The target is the transglycosylase SLT domain-containing protein of Lysobacter capsici.

Target sequence: MKAPDQAIVAQCFKESAFDECAGKGKHSAKGLMQVQPNAIKQVYAVRLKAKLGKTPSDIQKAAAFKEAKAAYDNDELYKGATNIQIGTEYLQYWLDKSNGDIAKAYAGYRGPEEPTYYNKIKITADKMDADPNSIKPLLEMKDLK

Starting binder: MSLFDLSNVDPDSKDPAPVLLFFIAFIREIRSGDGWTAEHADQLSKTEKRLAKLIKEEEKKKK

Structure prediction before any mutation:
Amino acid sequence: MKAPDQAIVAQCFKESAFDECAGKGKHSAKGLMQVQPNAIKQVYAVRLKAKLGKTPSDIQKAAAFKEAKAAYDNDELYKGATNIQIGTEYLQYWLDKSNGDIAKAYAGYRGPEEPTYYNKIKITADKMDADPNSIKPLLEMKDLK
Amino acid sequence: MSLFDLSNVDPDSKDPAPVLLFFIAFIREIRSGDGWTAEHADQLSKTEKRLAKLIKEEEKKKK
Repeated sequence: MKAPDQAIVAQCFKESAFDECAGKGKHSAKGLMQVQPNAIKQVYAVRLKAKLGKTPSDIQKAAAFKEAKAAYDNDELYKGATNIQIGTEYLQYWLDKSNGDIAKAYAGYRGPEEPTYYNKIKITADKMDADPNSIKPLLEMKDLK
Repeated sequence: MSLFDLSNVDPDSKDPAPVLLFFIAFIREIRSGDGWTAEHADQLSKTEKRLAKLIKEEEKKKK
């Protein structure tokens, strides 16, 4: 199961207002989906597990984390496509961990700081699906509680 | 035919909807996992910038 494309678009607008350089020089969350260091590290570990076909050893995970940190430090997350790949893979990690329960997955993905995050994304994505040629759903997201 | 070229959208248009549709299509392609080229990345960046600009203009009109 995957989150709808419209949900990913709503997240990009909410997180960065579609600015692929969001957060540069300001904080640790980077780019379109505001990917943080722990997210890219987790994605690299998941990619390694898929490549190996089994759970990586602690040494192999440490090497993957080092590669993720290098990509993070080399500003790869300010490249829009890379940012979306990492961000959506991180969300997919939470979806898989939550057995496809999207609300639970978003709670893990976003954390406790914004408990209304999933509700805003879901409402916006549903509106976009119903009205695919309109930016009104994105504009209205700021009015959601 | 799997990606749209932003140059096909009238550069003088103030309508953000075609640009939003381009962005959704890029998201779909990125998530499909197939090869991603420098040309695709450039088009995505241009699509983002144009979309952000047009949405900000619409936000000003609504206020």

All structures and outcomes here are predictions from a structural model, and none has been verified by experiment.

## Variant 1

With p.Leu21Met, p.Ile27Ala, p.Arg31Phe and p.Glu59Leu in the binder, the modelled interface deteriorates, so the starting design remains the parent. Phe31 cannot reproduce the arginine's salt bridge to target Asp5 or its hydrogen bond to the Ala3 backbone, and the small Ala27 loses target Ile8. The binder shifts, and Met21's new contacts apparently do not compensate.

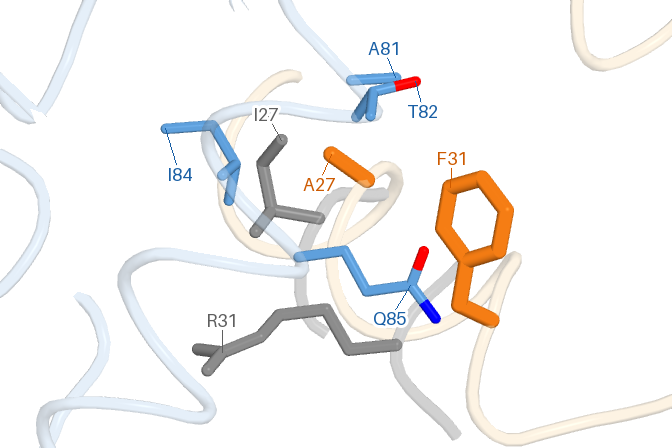
p.Arg31Phe and p.Ile27Ala near target Ala81, Ile84 and Gln85, with the old binder laid onto the new pose (old side chains gray, new orange, target blue). Only one of the repeated predictions is pictured each time, with dashes for its possible hydrogen bonds; only those that persist from model to model count as bonds in the text.

## Variant 2

Combining p.Leu21Ala, p.Phe23Asp, p.Glu48Lys and p.Leu51Tyr makes the modelled interface deteriorate sharply. The binder has no reliable placement, so only the old contacts offer clues. Phe23, in the first helix, lies against target Val9, Cys12 and Phe18, where burying a carboxylate would probably be costly.

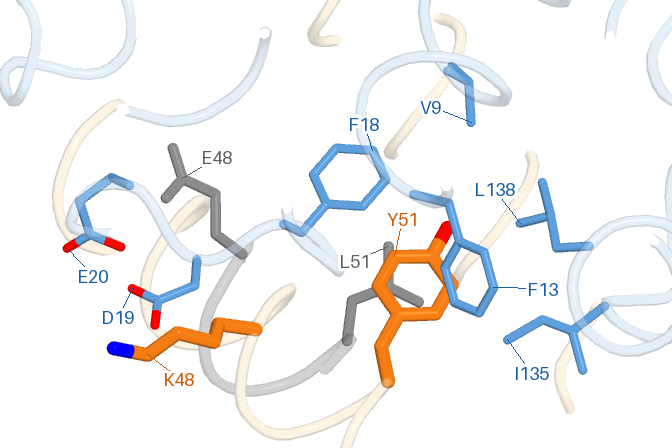
p.Glu48Lys and p.Leu51Tyr with target Phe18, Asp19 and Glu20.

## Variant 3

The modelled interface improves with p.Glu48Leu and p.Glu59Pro, both in the second helix. Glu48 sat close to target Glu20, like charge against like. Leucine removes that repulsion, keeps target Leu32 and adds Phe18. This seems the likelier source of the gain, since Pro59 gives up the contact with target Leu139. Both mutations pass into the new parent.

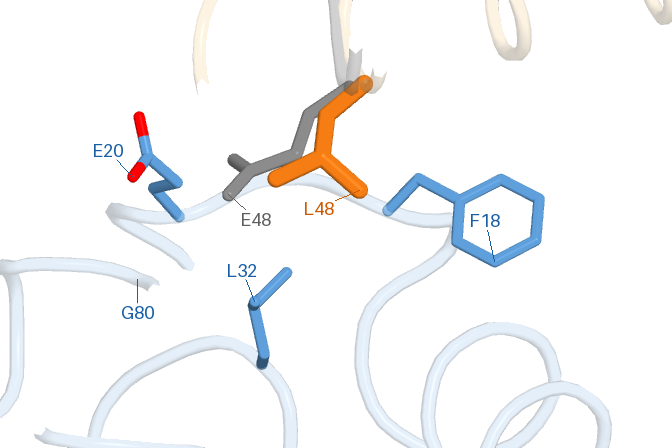
p.Glu48Leu with target Phe18, Glu20 and Leu32.

## Variant 4

Together, p.Ile30Thr, p.Ser45Thr, p.Ala52Ile and p.Ile55Met leave the modelled interface essentially unchanged. Ile52 reaches target Phe18, Met55 adds Leu138, and Thr45 preserves the hydrogen bond to Glu20. However, Thr30 loses target Ala81 and Ile84, so gains and losses may cancel. The parent stays.

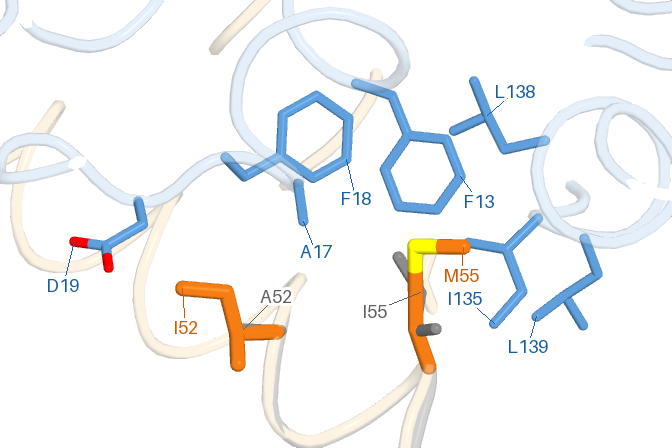
p.Ile55Met and p.Ala52Ile with target Phe13, Phe18 and Leu138.

## Variant 5

Introducing p.Ile27Lys and p.Ser45Tyr causes a large deterioration of the modelled interface, and the binder's position becomes uncertain. Lysine could pair with target Asp5, but it also brings charge to the hydrophobic Ile8 and Val9. Tyrosine may be too bulky where serine hydrogen-bonds to target Glu20.

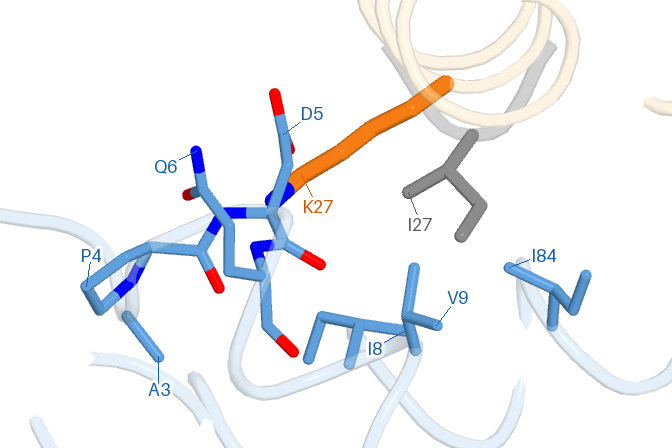
p.Ile27Lys near target Asp5, Ile8 and Val9, with the variant laid onto the earlier pose.

## Variant 6

After p.Ala17Trp, p.Ile30Phe, p.Arg31Phe and p.Leu48Tyr, the modelled interface deteriorates badly. The aromatics do find partners, with Tyr48 hydrogen-bonding to target Glu20 and the Gly80 backbone. But position 31 again loses its links to target Asp5 and Ala3, and binder Phe23 loses Cys12. Extra bulk seems a poor substitute for those interactions.

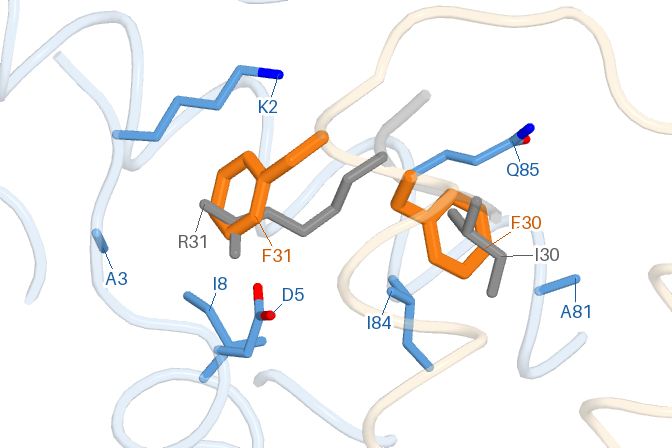
p.Arg31Phe and p.Ile30Phe with target Lys2, Asp5, Ile8 and Ile84.

## Variant 7

The pair p.Leu21Gln and p.Arg28Lys makes no appreciable difference to the modelled interface. Lys28 keeps the positive charge and the salt bridge to target Asp5. Gln21 turns a glancing contact into a hydrogen bond with the target's Pro132 backbone, without evident benefit. Neither is retained.

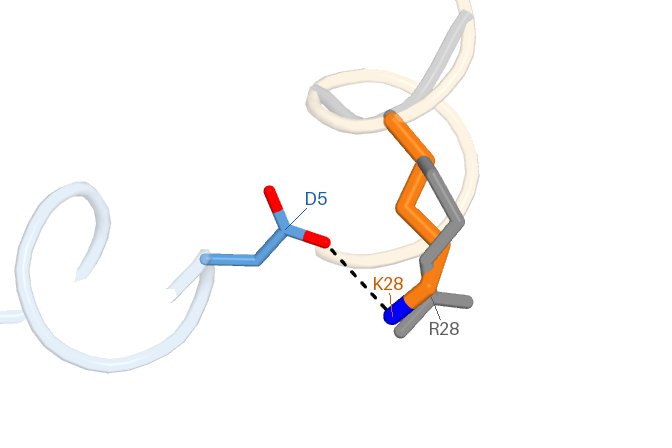
p.Arg28Lys with target Asp5.

## Variant 8

The modelled interface deteriorates severely with p.Leu20Ile, p.Arg28Met, p.Leu51Arg and p.Glu58Gln, and the model cannot settle on a binding mode. Methionine cannot form the salt bridge to target Asp5, while Arg51 puts a charge where leucine covered target Phe18. Either could contribute, though neither is tested alone.

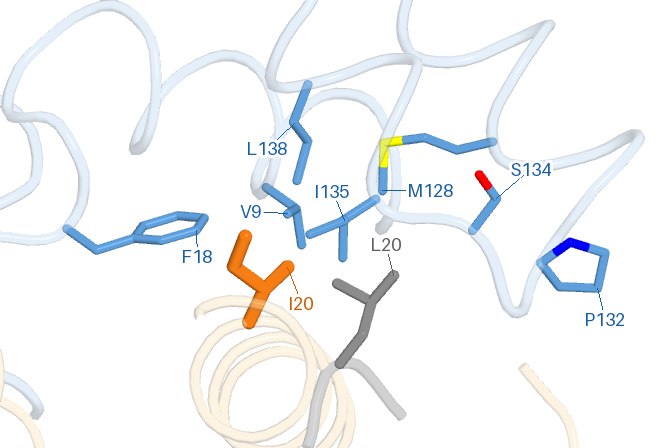
p.Leu20Ile with target Val9, Met128 and Ile135.

## Variant 9

With p.Leu48Ser, p.Ala52Gly, p.Ile55Met and p.Pro59Leu, the modelled interface improves. Ser48 trades nonpolar contacts for a hydrogen bond to the target's Phe18 backbone, while Gly52 only grazes the surface. The flexible Met55 spans target Phe13, Phe18, Ile135, Leu138 and Leu139, and Leu59 regains contact with Leu139. Binder Leu20 also engages target Ile135 and Leu138.

Fuller coverage of this hydrophobic patch plausibly helps, although Met55 brought no net gain among different mutations in variant 4. All four are carried into the new parent.

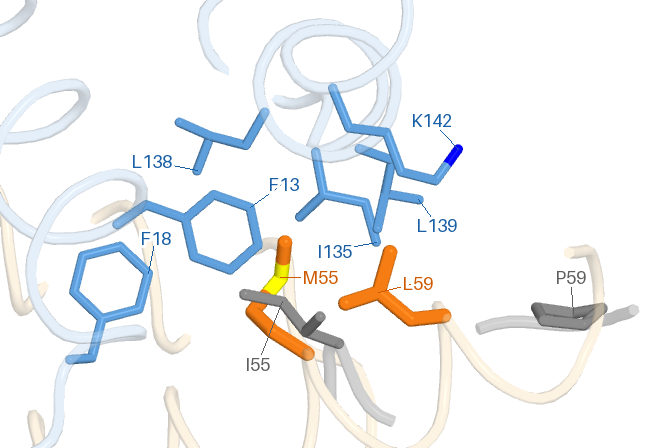
p.Ile55Met and p.Pro59Leu with target Phe13, Phe18, Leu138 and Leu139.

## Variant 10

A steep deterioration of the modelled interface follows p.Ile27Val, p.Ser48Leu, p.Lys49Val and p.Glu58Gln. The backbone hydrogen bond to target Phe18 and Lys49's salt bridge to target Glu20 both disappear, and Val27 loses Ile8 and Ile84. The binder moves, taking its Phe23 off target Cys12 and Phe18. Leu48 served well earlier, so the combination is probably responsible.

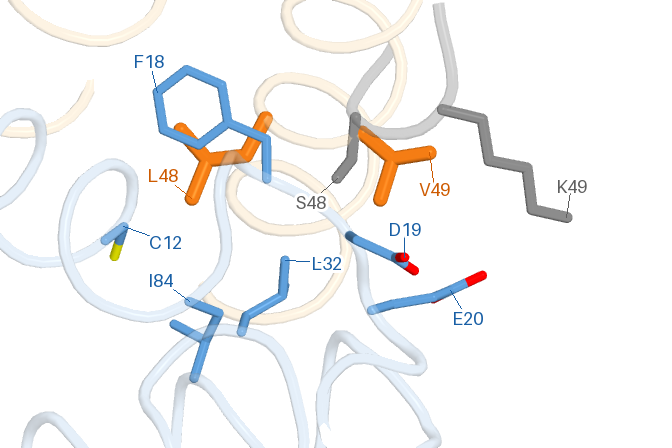
p.Ser48Leu and p.Lys49Val with target Cys12, Phe18 and Glu20.

## Variant 11

Applied to the current parent, p.Leu21Gln and p.Arg28Lys make the modelled interface deteriorate. Gln21 bonds to the target's Pro132 backbone as in variant 7, but Lys28 now only brushes Asp5 and forms no salt bridge. Arginine's longer reach may make that pairing more tolerant of changes elsewhere.

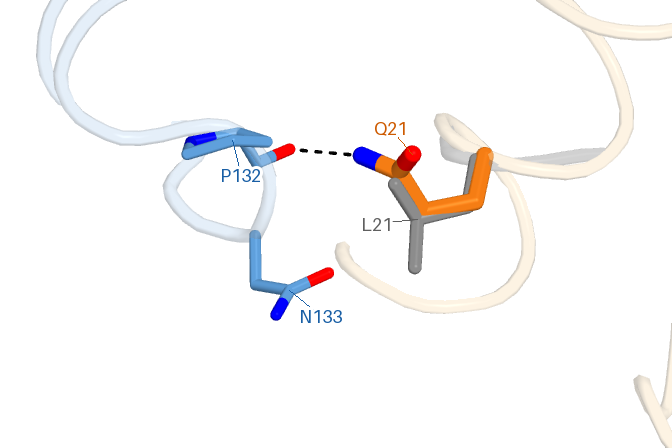
p.Leu21Gln with target Pro132 and Asn133.

## Variant 12

The modelled interface deteriorates under p.Phe23Val and p.Ile30Gln. Valine loses target Cys12 and Phe18 and scarcely reaches Val9. The polar Gln30 finds no lasting partner where isoleucine met target Ala81, Ile84 and Gln85. The first helix thus gives up two nonpolar footholds, and binder Ser48 also loses its hydrogen bond.

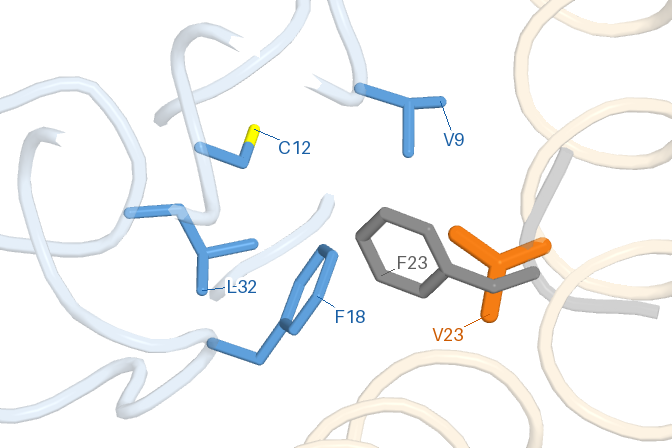
p.Phe23Val with target Val9, Cys12 and Phe18.

## Variant 13

Next come p.Glu58Asp and p.Leu59Tyr, and the modelled interface deteriorates. Asp58 still touches target Ile135 and Leu139, but Tyr59 leaves Leu139 for Lys142, suggesting that the ring suits the patch's edge less well than leucine. Further away, binder Ser48 loses its hydrogen bond to target Phe18.

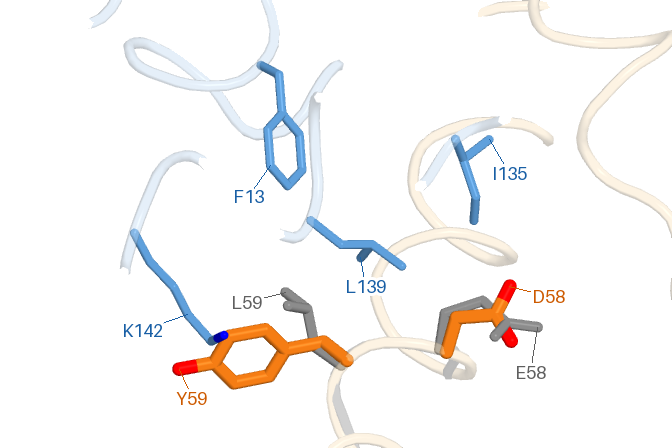
p.Glu58Asp and p.Leu59Tyr with target Ile135, Leu139 and Lys142.

## Variant 14

With p.Ser48Ile and p.Met55Trp, the modelled interface deteriorates. Ile48 contacts target Leu32 and Gly80 but cannot supply serine's hydrogen bond. Trp55 meets the same target residues as methionine, yet binder Leu20 loses Met128 and Ile135, perhaps because the rigid ring props the binder away.

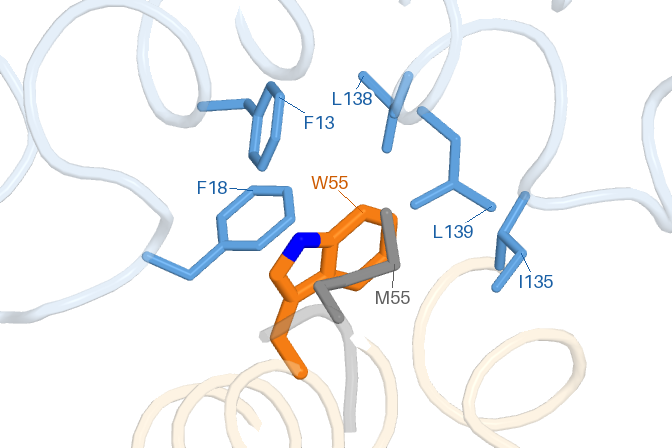
p.Met55Trp with target Phe13, Phe18, Ile135, Leu138 and Leu139.

## Variant 15

The combination of p.Ile27Lys, p.Arg31Tyr, p.Leu44Phe and p.Leu51Arg brings a major deterioration of the modelled interface, leaving no dependable pose. Charges replace the side chains covering target Ile8, Ile84 and Phe18, while one of Asp5's arginine partners disappears. Phe44 may also crowd target Gly80 and Ala81.

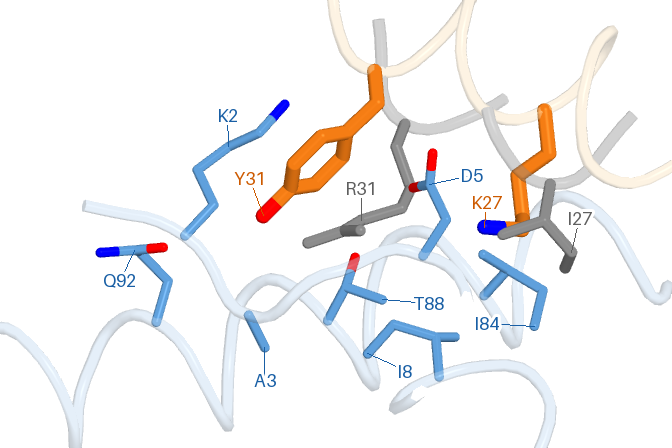
p.Arg31Tyr and p.Ile27Lys near target Asp5, Ile8 and Ile84, with the variant laid onto the earlier pose.

## Variant 16

The modelled interface deteriorates drastically with p.Leu21Ile, p.Phe23Arg, p.Ala41Leu and p.Ser48Asn. No trustworthy placement emerges. Binder positions 21 and 41 were marginal contacts, so suspicion falls mainly on Arg23. Together with variant 2, this suggests that the surface formed by target Val9, Cys12 and Phe18 dislikes either charge.

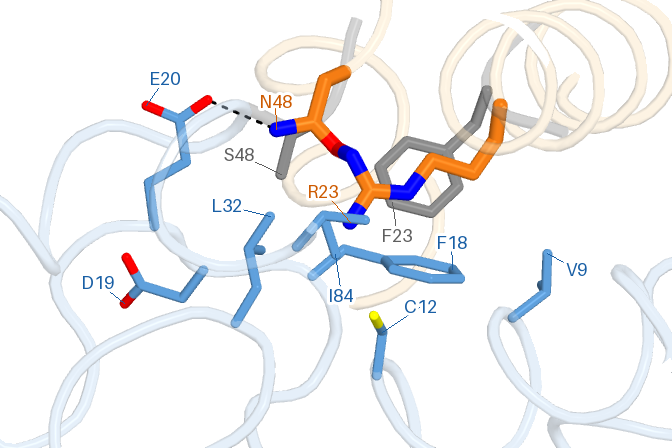
p.Phe23Arg and p.Ser48Asn with target Val9, Cys12 and Phe18.

## Variant 17

Under p.Ile27Val and p.Ser45Asn, the modelled interface deteriorates. The shorter Val27 keeps target Ile8 but exchanges Ile84 for Val9, and Asn45 hydrogen-bonds to the target's Gly80 backbone instead of Glu20. These modest exchanges do not reveal which mutation matters more.

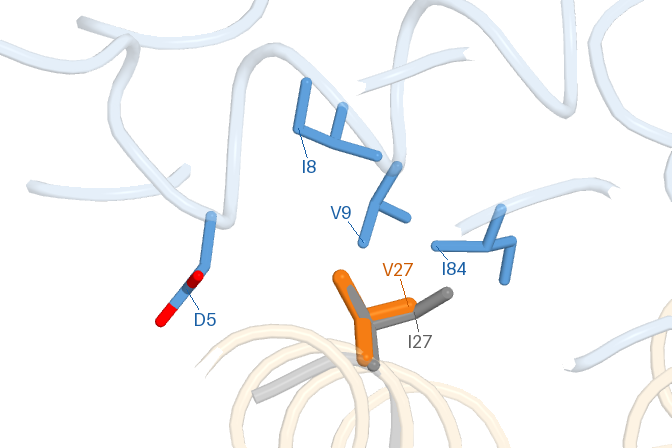
p.Ile27Val with target Ile8, Val9 and Ile84.

## What the target wants

The best design is variant 9, whose modelled interface is confidently predicted and improves on the start. Its net mutations are p.Glu48Ser, p.Ala52Gly, p.Ile55Met and p.Glu59Leu.

Final binder: MSLFDLSNVDPDSKDPAPVLLFFIAFIREIRSGDGWTAEHADQLSKTSKRLGKLMKEELKKKK

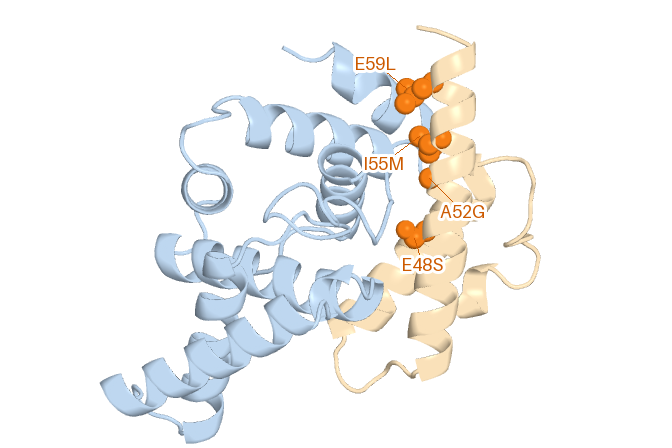
The final complex, with the target pale blue, the binder pale orange and side chains that differ from the start as orange spheres.

Because mutations always came in groups, individual preferences are inferences. On the first helix, the predictions favor a large hydrophobic Phe23 against target Val9, Cys12 and Phe18, with Ile27 and Ile30 covering Ile8, Ala81 and Ile84. Binder Arg28 and Arg31 both pair with target Asp5.

On the second helix, they favor small hydrogen-bonding side chains at 45 and 48, directed at target Glu20 and the Phe18 backbone, with Lys49 as a counter-charge to Glu20. Leucine is also workable at 48. Binder Leu51, Met55 and Leu59, helped by Leu20 from the first helix, provide aliphatic cover for the patch running from target Phe13 and Phe18 to Ile135, Leu138 and Leu139.

The predictions argue against charge at binder positions 23, 27 and 51, an acid at 48, and removal of either arginine. Shrinking 23 or 27, or placing aromatics at 31, 55 or 59, also accompanies deterioration, even when the new side chain finds contacts of its own.